Side-chain edits in a nanobody designed against a PemK/MazF family toxin

The target is a bacterial PemK/MazF family toxin from a type II toxin-antitoxin system. Its site combines strands bearing hydrophobic and charged side chains with several neighbouring loops.

Target sequence: MRRIVRGEVWIVDLGYQGKIRPCVVISQEPEDIDRDLRTVAPFTTQPRRSRFEVPLDVPALSREKSVVDAQNLMTTTSSKFLRKVGRLSGVQLDEVCAAARAWLEL

Starting binder, a nanobody (VHH): ELQLVESGGGLVQAGGSLTVSCAASGFVPNILLMHWSRQAPGKERELVATIYSDGGTDYADTVKGRFTISRDNAKNTLYLQMNSLKPEDTAMYYCARYAIGGGGKDYWGQGTQVTVSG

A model of the two together, with the target as the first chain:
């Protein structure tokens, strides 16, 4: 299985309508007995100031703030991950994961 | 505002080759990637090939080794060279660009039909 590490930002094929988005990997690496799946939170093209959206500075993507939609969690196979384009800091990743936990009440 | 127009589609025999083109007019900064996607009748649109700002490329497994994505930045044009065409490649082919920054935006063309007979 390809190495796709928690906190990395990848371009992911979302599997519908040919849409591609930068996404933050929030799940851990699967082992051989696990399914070849990763859960991601996408950067949104249409932010709406939801409390489950996380504005981040990610210079590799944009000089302006980018917004992660931690409500729209998606799980897909490693074959849909096209290219690594960055990595969040530990603080940024904690913010995304906190928003995802809040959304899921975990 | 960026506008994308595909051309070069048509009817081709199985085993043949065809190049489709996508001319862009207008300007949008921060293009992260450009891609070709296709939609066959009754199916979802699917990603075919991607080219990134640094020149790197990715291909769907179904076209790898047969299709080549390329660009000519001076002409603001994206290309898809399709070799060893199969009836399964029959689809409407769309070019697209994804700009990031300021919330991101997708730009799509209207498509060009490729029909593979045989």
């Amino acid at each position: 299985m390809r190495r796709i590490v928690r906190g990395e930002v990848w371009i992911v094929d979302l599997g519908y309508q040919g849409k591609i988005r930068p996404c933050v990997v929030i799940s851990q690496e699967p082992e051989d007995i696990d399914r070849d799946l990763r859960t991601v939170a996408p950067f949104t093209t249409q932010p709406r100031r939801s409390r489950f959206e996380v504005p981040l500075d990610v210079p590799a993507l944009s000089r302006e703030k980018s917004v992660v939609d931690a409500q729209n969690l998606m799980t897909t196979t490693s074959s849909k991950f096209l290219r690594k384009v960055g990595r969040l800091s530990g603080v940024q990743l904690d913010e995304v994961c906190a928003a995802a936990r809040a959304w899921l009440e975990l | 505002e960026l506008q994308l127009v595909e051309s070069g589609g048509g009817l081709v025999q199985a085993g043949g080759s065809l190049t489709v083109s996508c001319a862009a007019s207008g300007f949008v900064p921060n293009i992260l990637l450009m891609h070709w996607s296709r939609q066959a009748p009754g199916k979802e649109r699917e990603l075919v090939a991607t080219i990134y700002s640094d020149g790197g490329t990715d291909y769907a497994d179904t076209v790898k080794g047969r299709f080549t994505i390329s660009r000519d930045n001076a002409k603001n044009t994206l290309y898809l060279q399709m070799n060893s065409l199969k009836p399964e490649d029959t689809a409407m082919y769309y070019c697209a660009r994804y700009a990031i920054g300021g919330g991101g935006k997708d730009y799509w063309g209207q498509g060009t039909q490729v029909t593979v007979s045989g």

All structures and effects on binding described here are computed, not measured. Residues are numbered sequentially along each chain, without an antibody scheme. Each step edits the reference, meaning the best design so far, which is initially the starting binder.

Step 1. What asparagine in place of Gly102 and tyrosine in place of Asp106 do together is reduce predicted binding. In the reference, both CDR3 residues make polar contacts: the Gly102 backbone hydrogen-bonds to target Glu64, and Asp106 forms a salt bridge with target Arg21. The variant cannot be placed reliably, and the effects of the two edits cannot be separated.

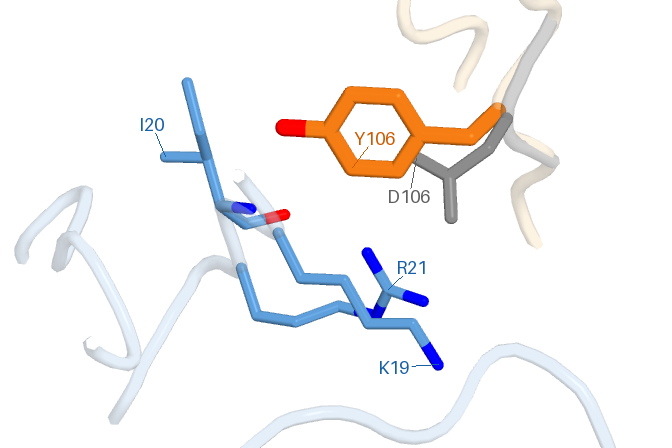
Tyrosine (orange) in place of Asp106 (gray) near target Lys19, Ile20 and Arg21 (blue), with the variant overlaid on the reference pose. In every panel, a dashed line is a polar contact in that particular model; some don't hold up in repeat predictions, and the text doesn't count them.

Step 2. Computed for aspartate in place of His35: weaker binding to the target. This CDR1 histidine rests against target Ile20. The variant's pose is uncertain, but burying a carboxylate beside a hydrophobic side chain is likely to be costly.

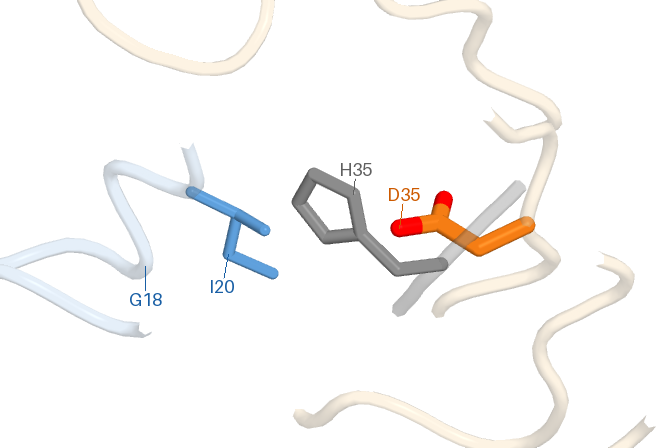
Aspartate in place of His35, near target Gly18 and Ile20.

Step 3. Once tryptophan stands in place of Gly103, the binder is predicted to bind more loosely. The glycine, in CDR3, only grazes target Thr44, Thr45 and Gln46. No dependable pose emerges; the loop may lack room for an indole ring or may need glycine's flexibility.

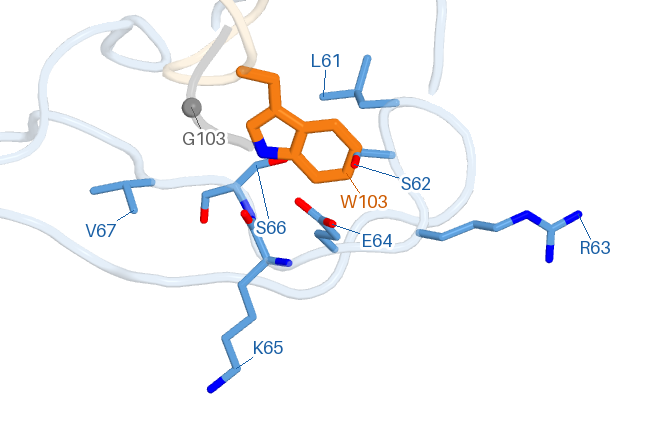
Tryptophan in place of Gly103, overlaid on the reference pose, near target Leu61 to Val67.

Step 4. With asparagine in place of Asp106, the modelled hold of the binder on the target loosens. Asparagine is about the size of aspartate but lacks the charge that pairs with target Arg21. The charge therefore seems to matter, although the variant's own contacts are unresolved.

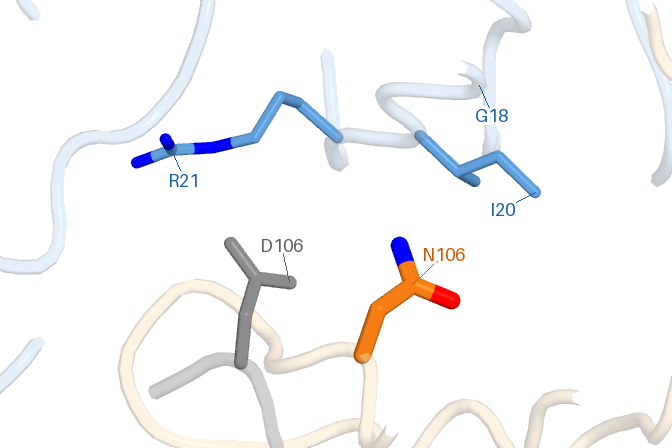
Asparagine in place of Asp106, near target Gly18, Ile20 and Arg21.

Step 5. What tyrosine in place of Asp106 does on its own is reduce predicted binding. A neutral ring cannot reproduce the salt bridge to target Arg21, and the pose is again uncertain. This edit is thus unfavorable even without its partner from step 1.

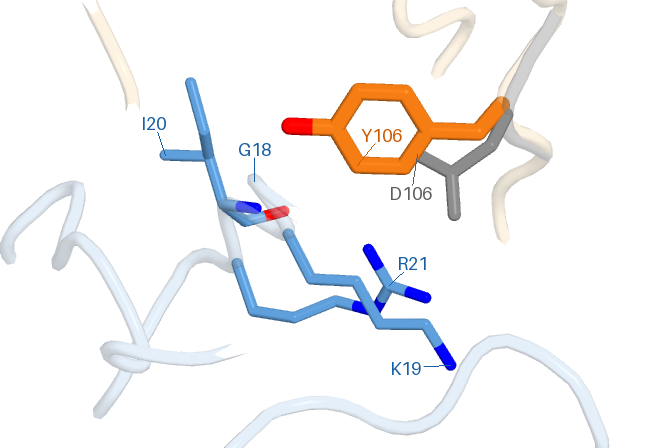
Tyrosine in place of Asp106, overlaid on the reference pose, near target Gly18 to Arg21.

Step 6. Computed for tryptophan in place of Tyr98 with leucine in place of Asp106: weaker binding. Tyr98, in CDR3, lies against target Arg21, Pro22 and Thr45, so both edits alter partners of the same arginine. The variant has no trustworthy pose. Loss of the acid could suffice to explain the result, leaving tryptophan's effect unknown.

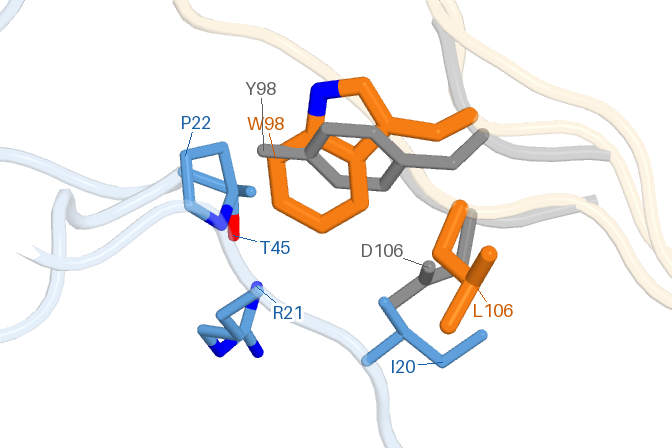
Tryptophan in place of Tyr98 and leucine in place of Asp106, near target Ile20, Arg21, Pro22 and Thr45.

Step 7. Once methionine stands in place of Asp58, the binder is expected to bind more loosely. This CDR2 aspartate makes only marginal contact with target Leu82 and Arg83, and the variant cannot be positioned with confidence. The contacts do not explain the decline.

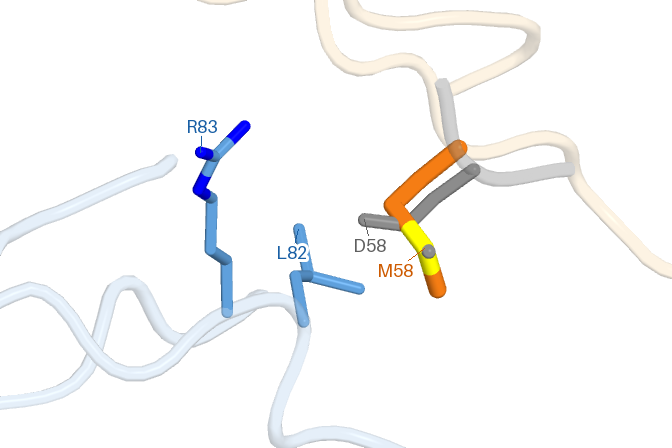
Methionine in place of Asp58, near target Leu82 and Arg83.

Step 8. With glycine in place of Ile100, the predicted hold on the target tightens greatly. The CDR3 isoleucine packs against target Leu61, whereas glycine merely brushes Leu61 and Ser62. Elsewhere, binder Asn30 and Arg45 gain hydrogen bonds to the backbones of target Leu61 and Gln17, respectively, while binder Leu32 leaves target Ile11 and Arg45 stops packing against target Gly18. Removing the branched side chain may let the surrounding loops settle more favorably. This variant becomes the reference.

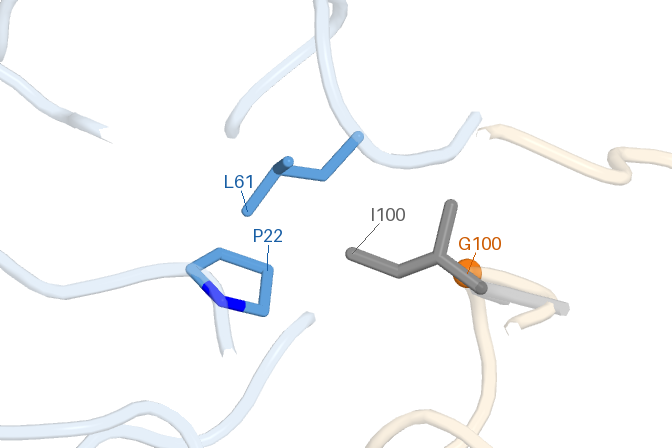
Glycine in place of Ile100, near target Pro22 and Leu61.

Step 9. What phenylalanine in place of Leu33 and histidine in place of Asp58 do together is boost predicted binding. In CDR1, Phe33 keeps leucine's contacts with target Ile11 and Ile20, while His58 packs against target Leu82, which aspartate scarcely reaches. In the binder framework, Leu47 also picks up Leu82, and Arg45 trades its bond to target Gln17 for packing against Gly18. The rings plausibly cover the hydrophobic strands more fully, though neither can be credited alone. Both edits are carried forward.

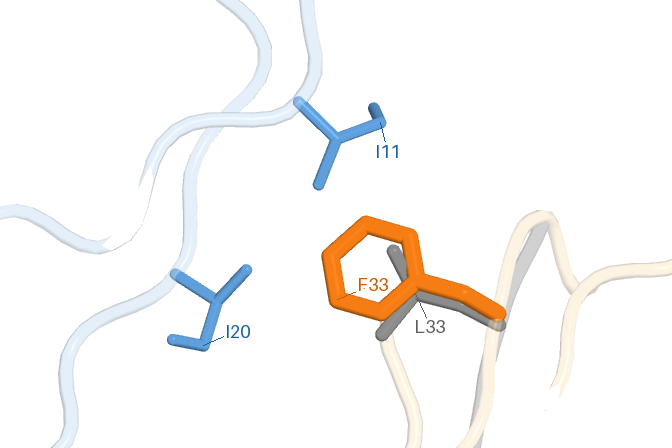
Phenylalanine in place of Leu33, near target Ile11 and Ile20.

Step 10. Computed for histidine in place of Leu32: much weaker binding. In the reference, this CDR1 leucine sits against target Leu61; histidine finds no stable partner. Binder Asn30 loses its hydrogen bond to that same leucine, and framework contacts shift. The more polar ring appears to be a poor substitute at this aliphatic contact.

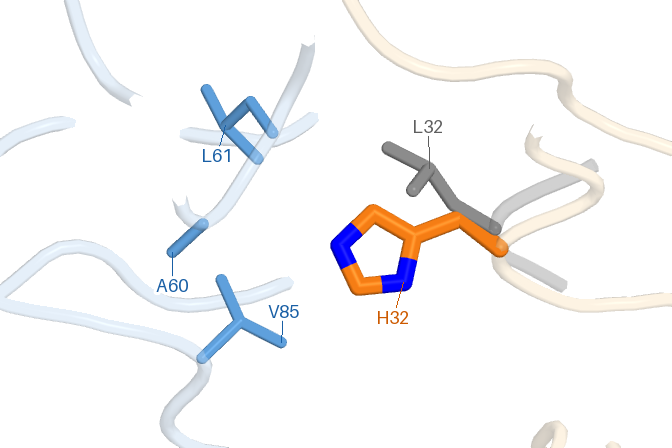
Histidine in place of Leu32, near target Ala60, Leu61 and Val85.

Step 11. Once the binder carries isoleucine in place of His35 and tyrosine in place of Gly100, it is predicted to bind far more loosely. Ile35 still meets target Ile20, and Tyr100 reaches target Arg21, Pro22 and Phe43 to Thr45, where glycine only skims Leu61 and Ser62. Further contacts appear around target Gly18 and Ile20, but binder Asn30 loses its bond to Leu61, and framework Arg45 and Leu47 lose packing. The added contacts may come at the price of a shifted fit, with each edit's share unknown.

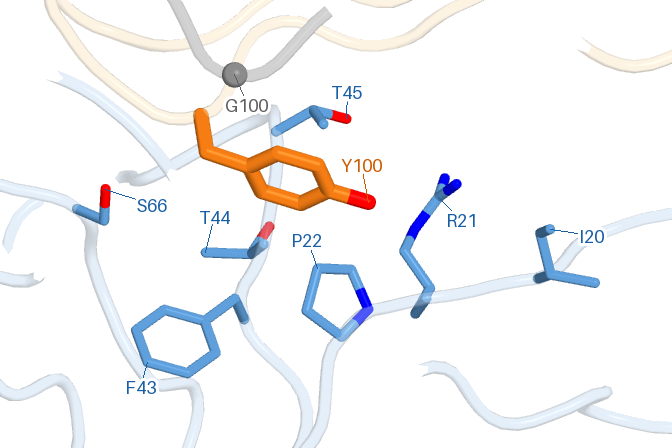
Tyrosine in place of Gly100, near target Ile20 to Pro22 and Phe43 to Thr45.

Step 12. With phenylalanine in place of Tyr52, the computed hold on the target tightens. The CDR2 ring retains target Ile11 and Arg83 and adds Leu82, while binder Tyr98 gains packing against target Arg21. Without the hydroxyl, the ring probably sits more comfortably on this largely nonpolar patch. The edit joins the reference.

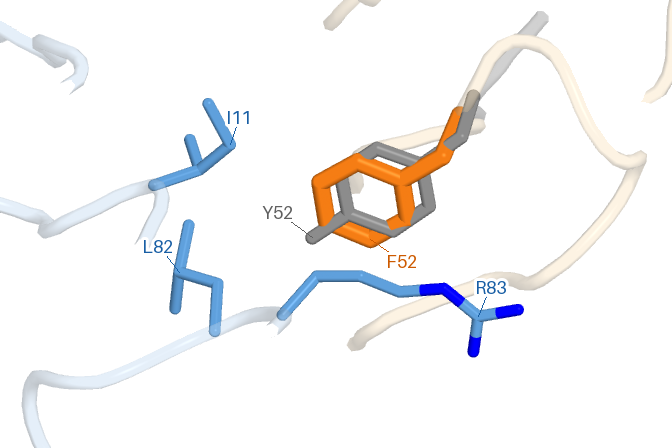
Phenylalanine in place of Tyr52, near target Ile11, Leu82 and Arg83.

Step 13. What arginine in place of Gly104 does is reduce predicted binding. The CDR3 glycine lightly touches target Thr44 and Thr45, whereas arginine makes no lasting contact. Binder Lys105 now leans on Thr45, but the backbone hydrogen bond from binder Gly103 to that threonine disappears, suggesting an unfavorable change in loop shape.

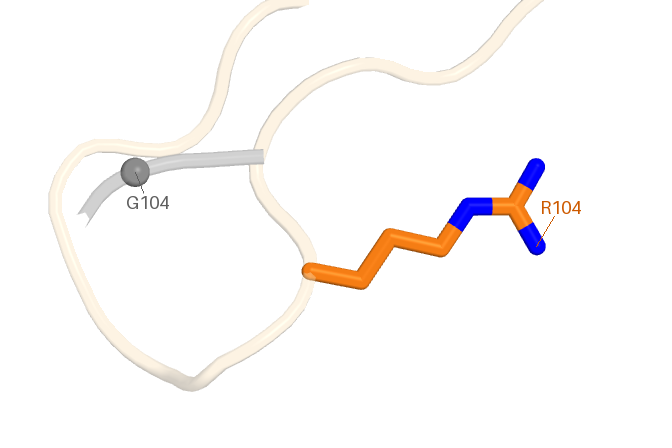
Arginine in place of Gly104, with the reference binder overlaid on the new pose and no target residue near enough to draw.

Step 14. Computed for valine in place of His35: far weaker binding. Valine keeps the contact with target Ile20, and the binder's Gly100 backbone gains a bond to target Ser62. However, binder Leu47 leaves target Leu82, and binder Gly103 loses its bond to Thr45. Taken with steps 2 and 11, this suggests that histidine's shape or polarity matters beyond simply touching Ile20.

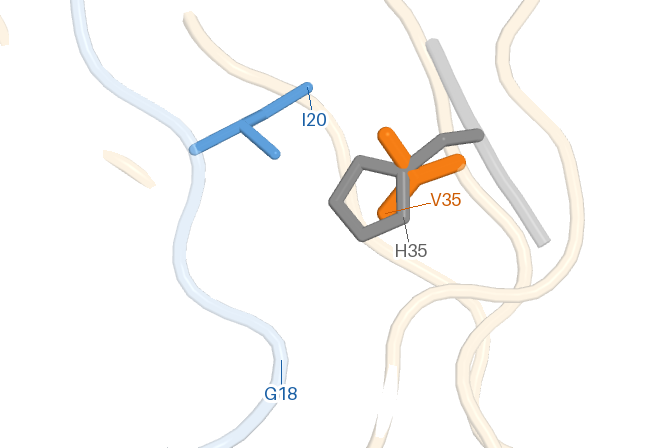
Valine in place of His35, near target Gly18 and Ile20.

Step 15. Once the binder has tryptophan in place of Asp54 and threonine in place of Gly103, it is modelled as binding more loosely. The CDR2 salt bridge from Asp54 to target Arg83 gives way to a glancing contact. Thr103 packs against target Thr45 and Pro47 but lacks glycine's backbone bond to Thr45, and binder Tyr98 leaves target Arg21. New hydrogen bonds from the binder backbone to target Leu61, Ser62 and Arg83 apparently fail to compensate. Either edit, or both, may be responsible.

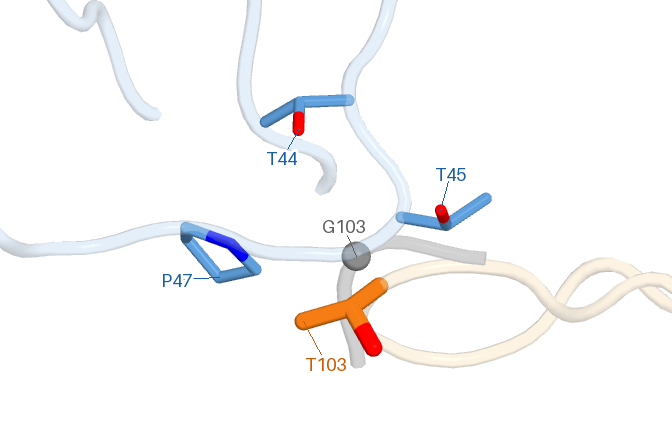
Threonine in place of Gly103, near target Thr44, Thr45 and Pro47.

Step 16. With proline in place of Phe33, the predicted hold on the target loosens sharply. Phenylalanine spans target Ile11 and Ile20, but proline reaches only Ile11. Binder Ser37 gains a hydrogen bond to target Gly18, while those to target Leu61 and Glu64 vanish. Proline offers less surface and may also distort CDR1.

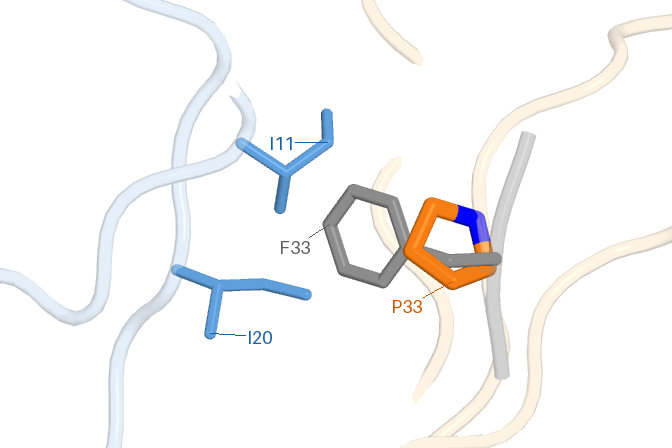
Proline in place of Phe33, near target Ile11 and Ile20.

Step 17. What methionine in place of Phe33 and phenylalanine in place of Thr50 do together is greatly reduce predicted binding. Met33 retains both target isoleucines. In CDR2, Thr50 hardly reaches target Leu82, whereas Phe50 contacts Ile11, Ile20, Leu82 and Arg83. Meanwhile, binder Leu47 loses target Asp13 and Leu82, and binder Phe52 exchanges Leu82 for target Val85. The new ring may crowd out its neighbours, although its effect is not isolated.

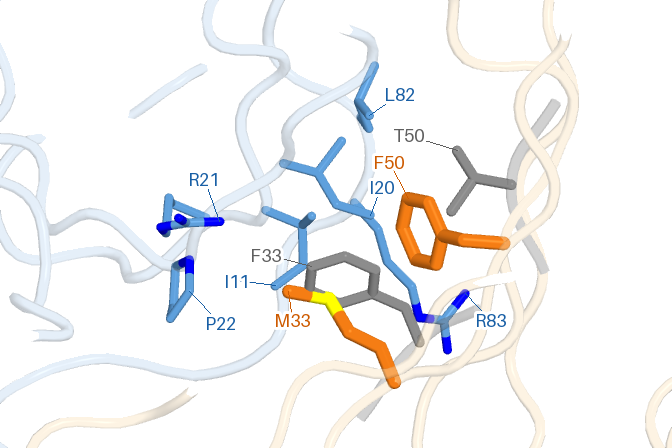
Methionine in place of Phe33 and phenylalanine in place of Thr50, near target Ile11, Ile20, Leu82 and Arg83.

The best design is the reference set at step 12. It differs from the start by Phe33, Phe52, His58 and Gly100, and its predicted binding is far stronger, with a confidently modelled interface.

Final sequence: ELQLVESGGGLVQAGGSLTVSCAASGFVPNILFMHWSRQAPGKERELVATIFSDGGTHYADTVKGRFTISRDNAKNTLYLQMNSLKPEDTAMYYCARYAGGGGGKDYWGQGTQVTVSG

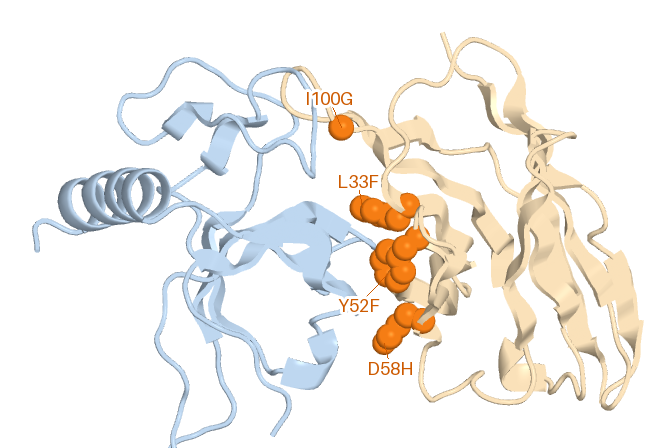
The final complex, with the target pale blue, the binder pale orange and side chains that differ from the start as orange spheres.

The predictions favor a binder that covers target Ile11, Ile20 and Leu82 with rings and nonpolar side chains: Phe33, His35, Leu47, Phe52 and His58, with Phe33 and His58 supported only as a pair. Around this patch, they favor acids at binder positions 54 and 106, opposite target Arg83 and Arg21, with the clearer evidence for Asp106. Binder Tyr98 packs against target Arg21, Pro22 and Thr45, while binder Leu32 and Asn30 engage the side chain and backbone of target Leu61.

In CDR3, the predictions favor glycine at positions 100, 103 and 104, with the backbones of Gly102 and Gly103 bonding to target Glu64 and Thr45. They disfavor bulk in this stretch, neutral replacements for Asp106, acidic or branched residues at 35, histidine at 32 and proline at 33, as well as added packing that displaces established contacts.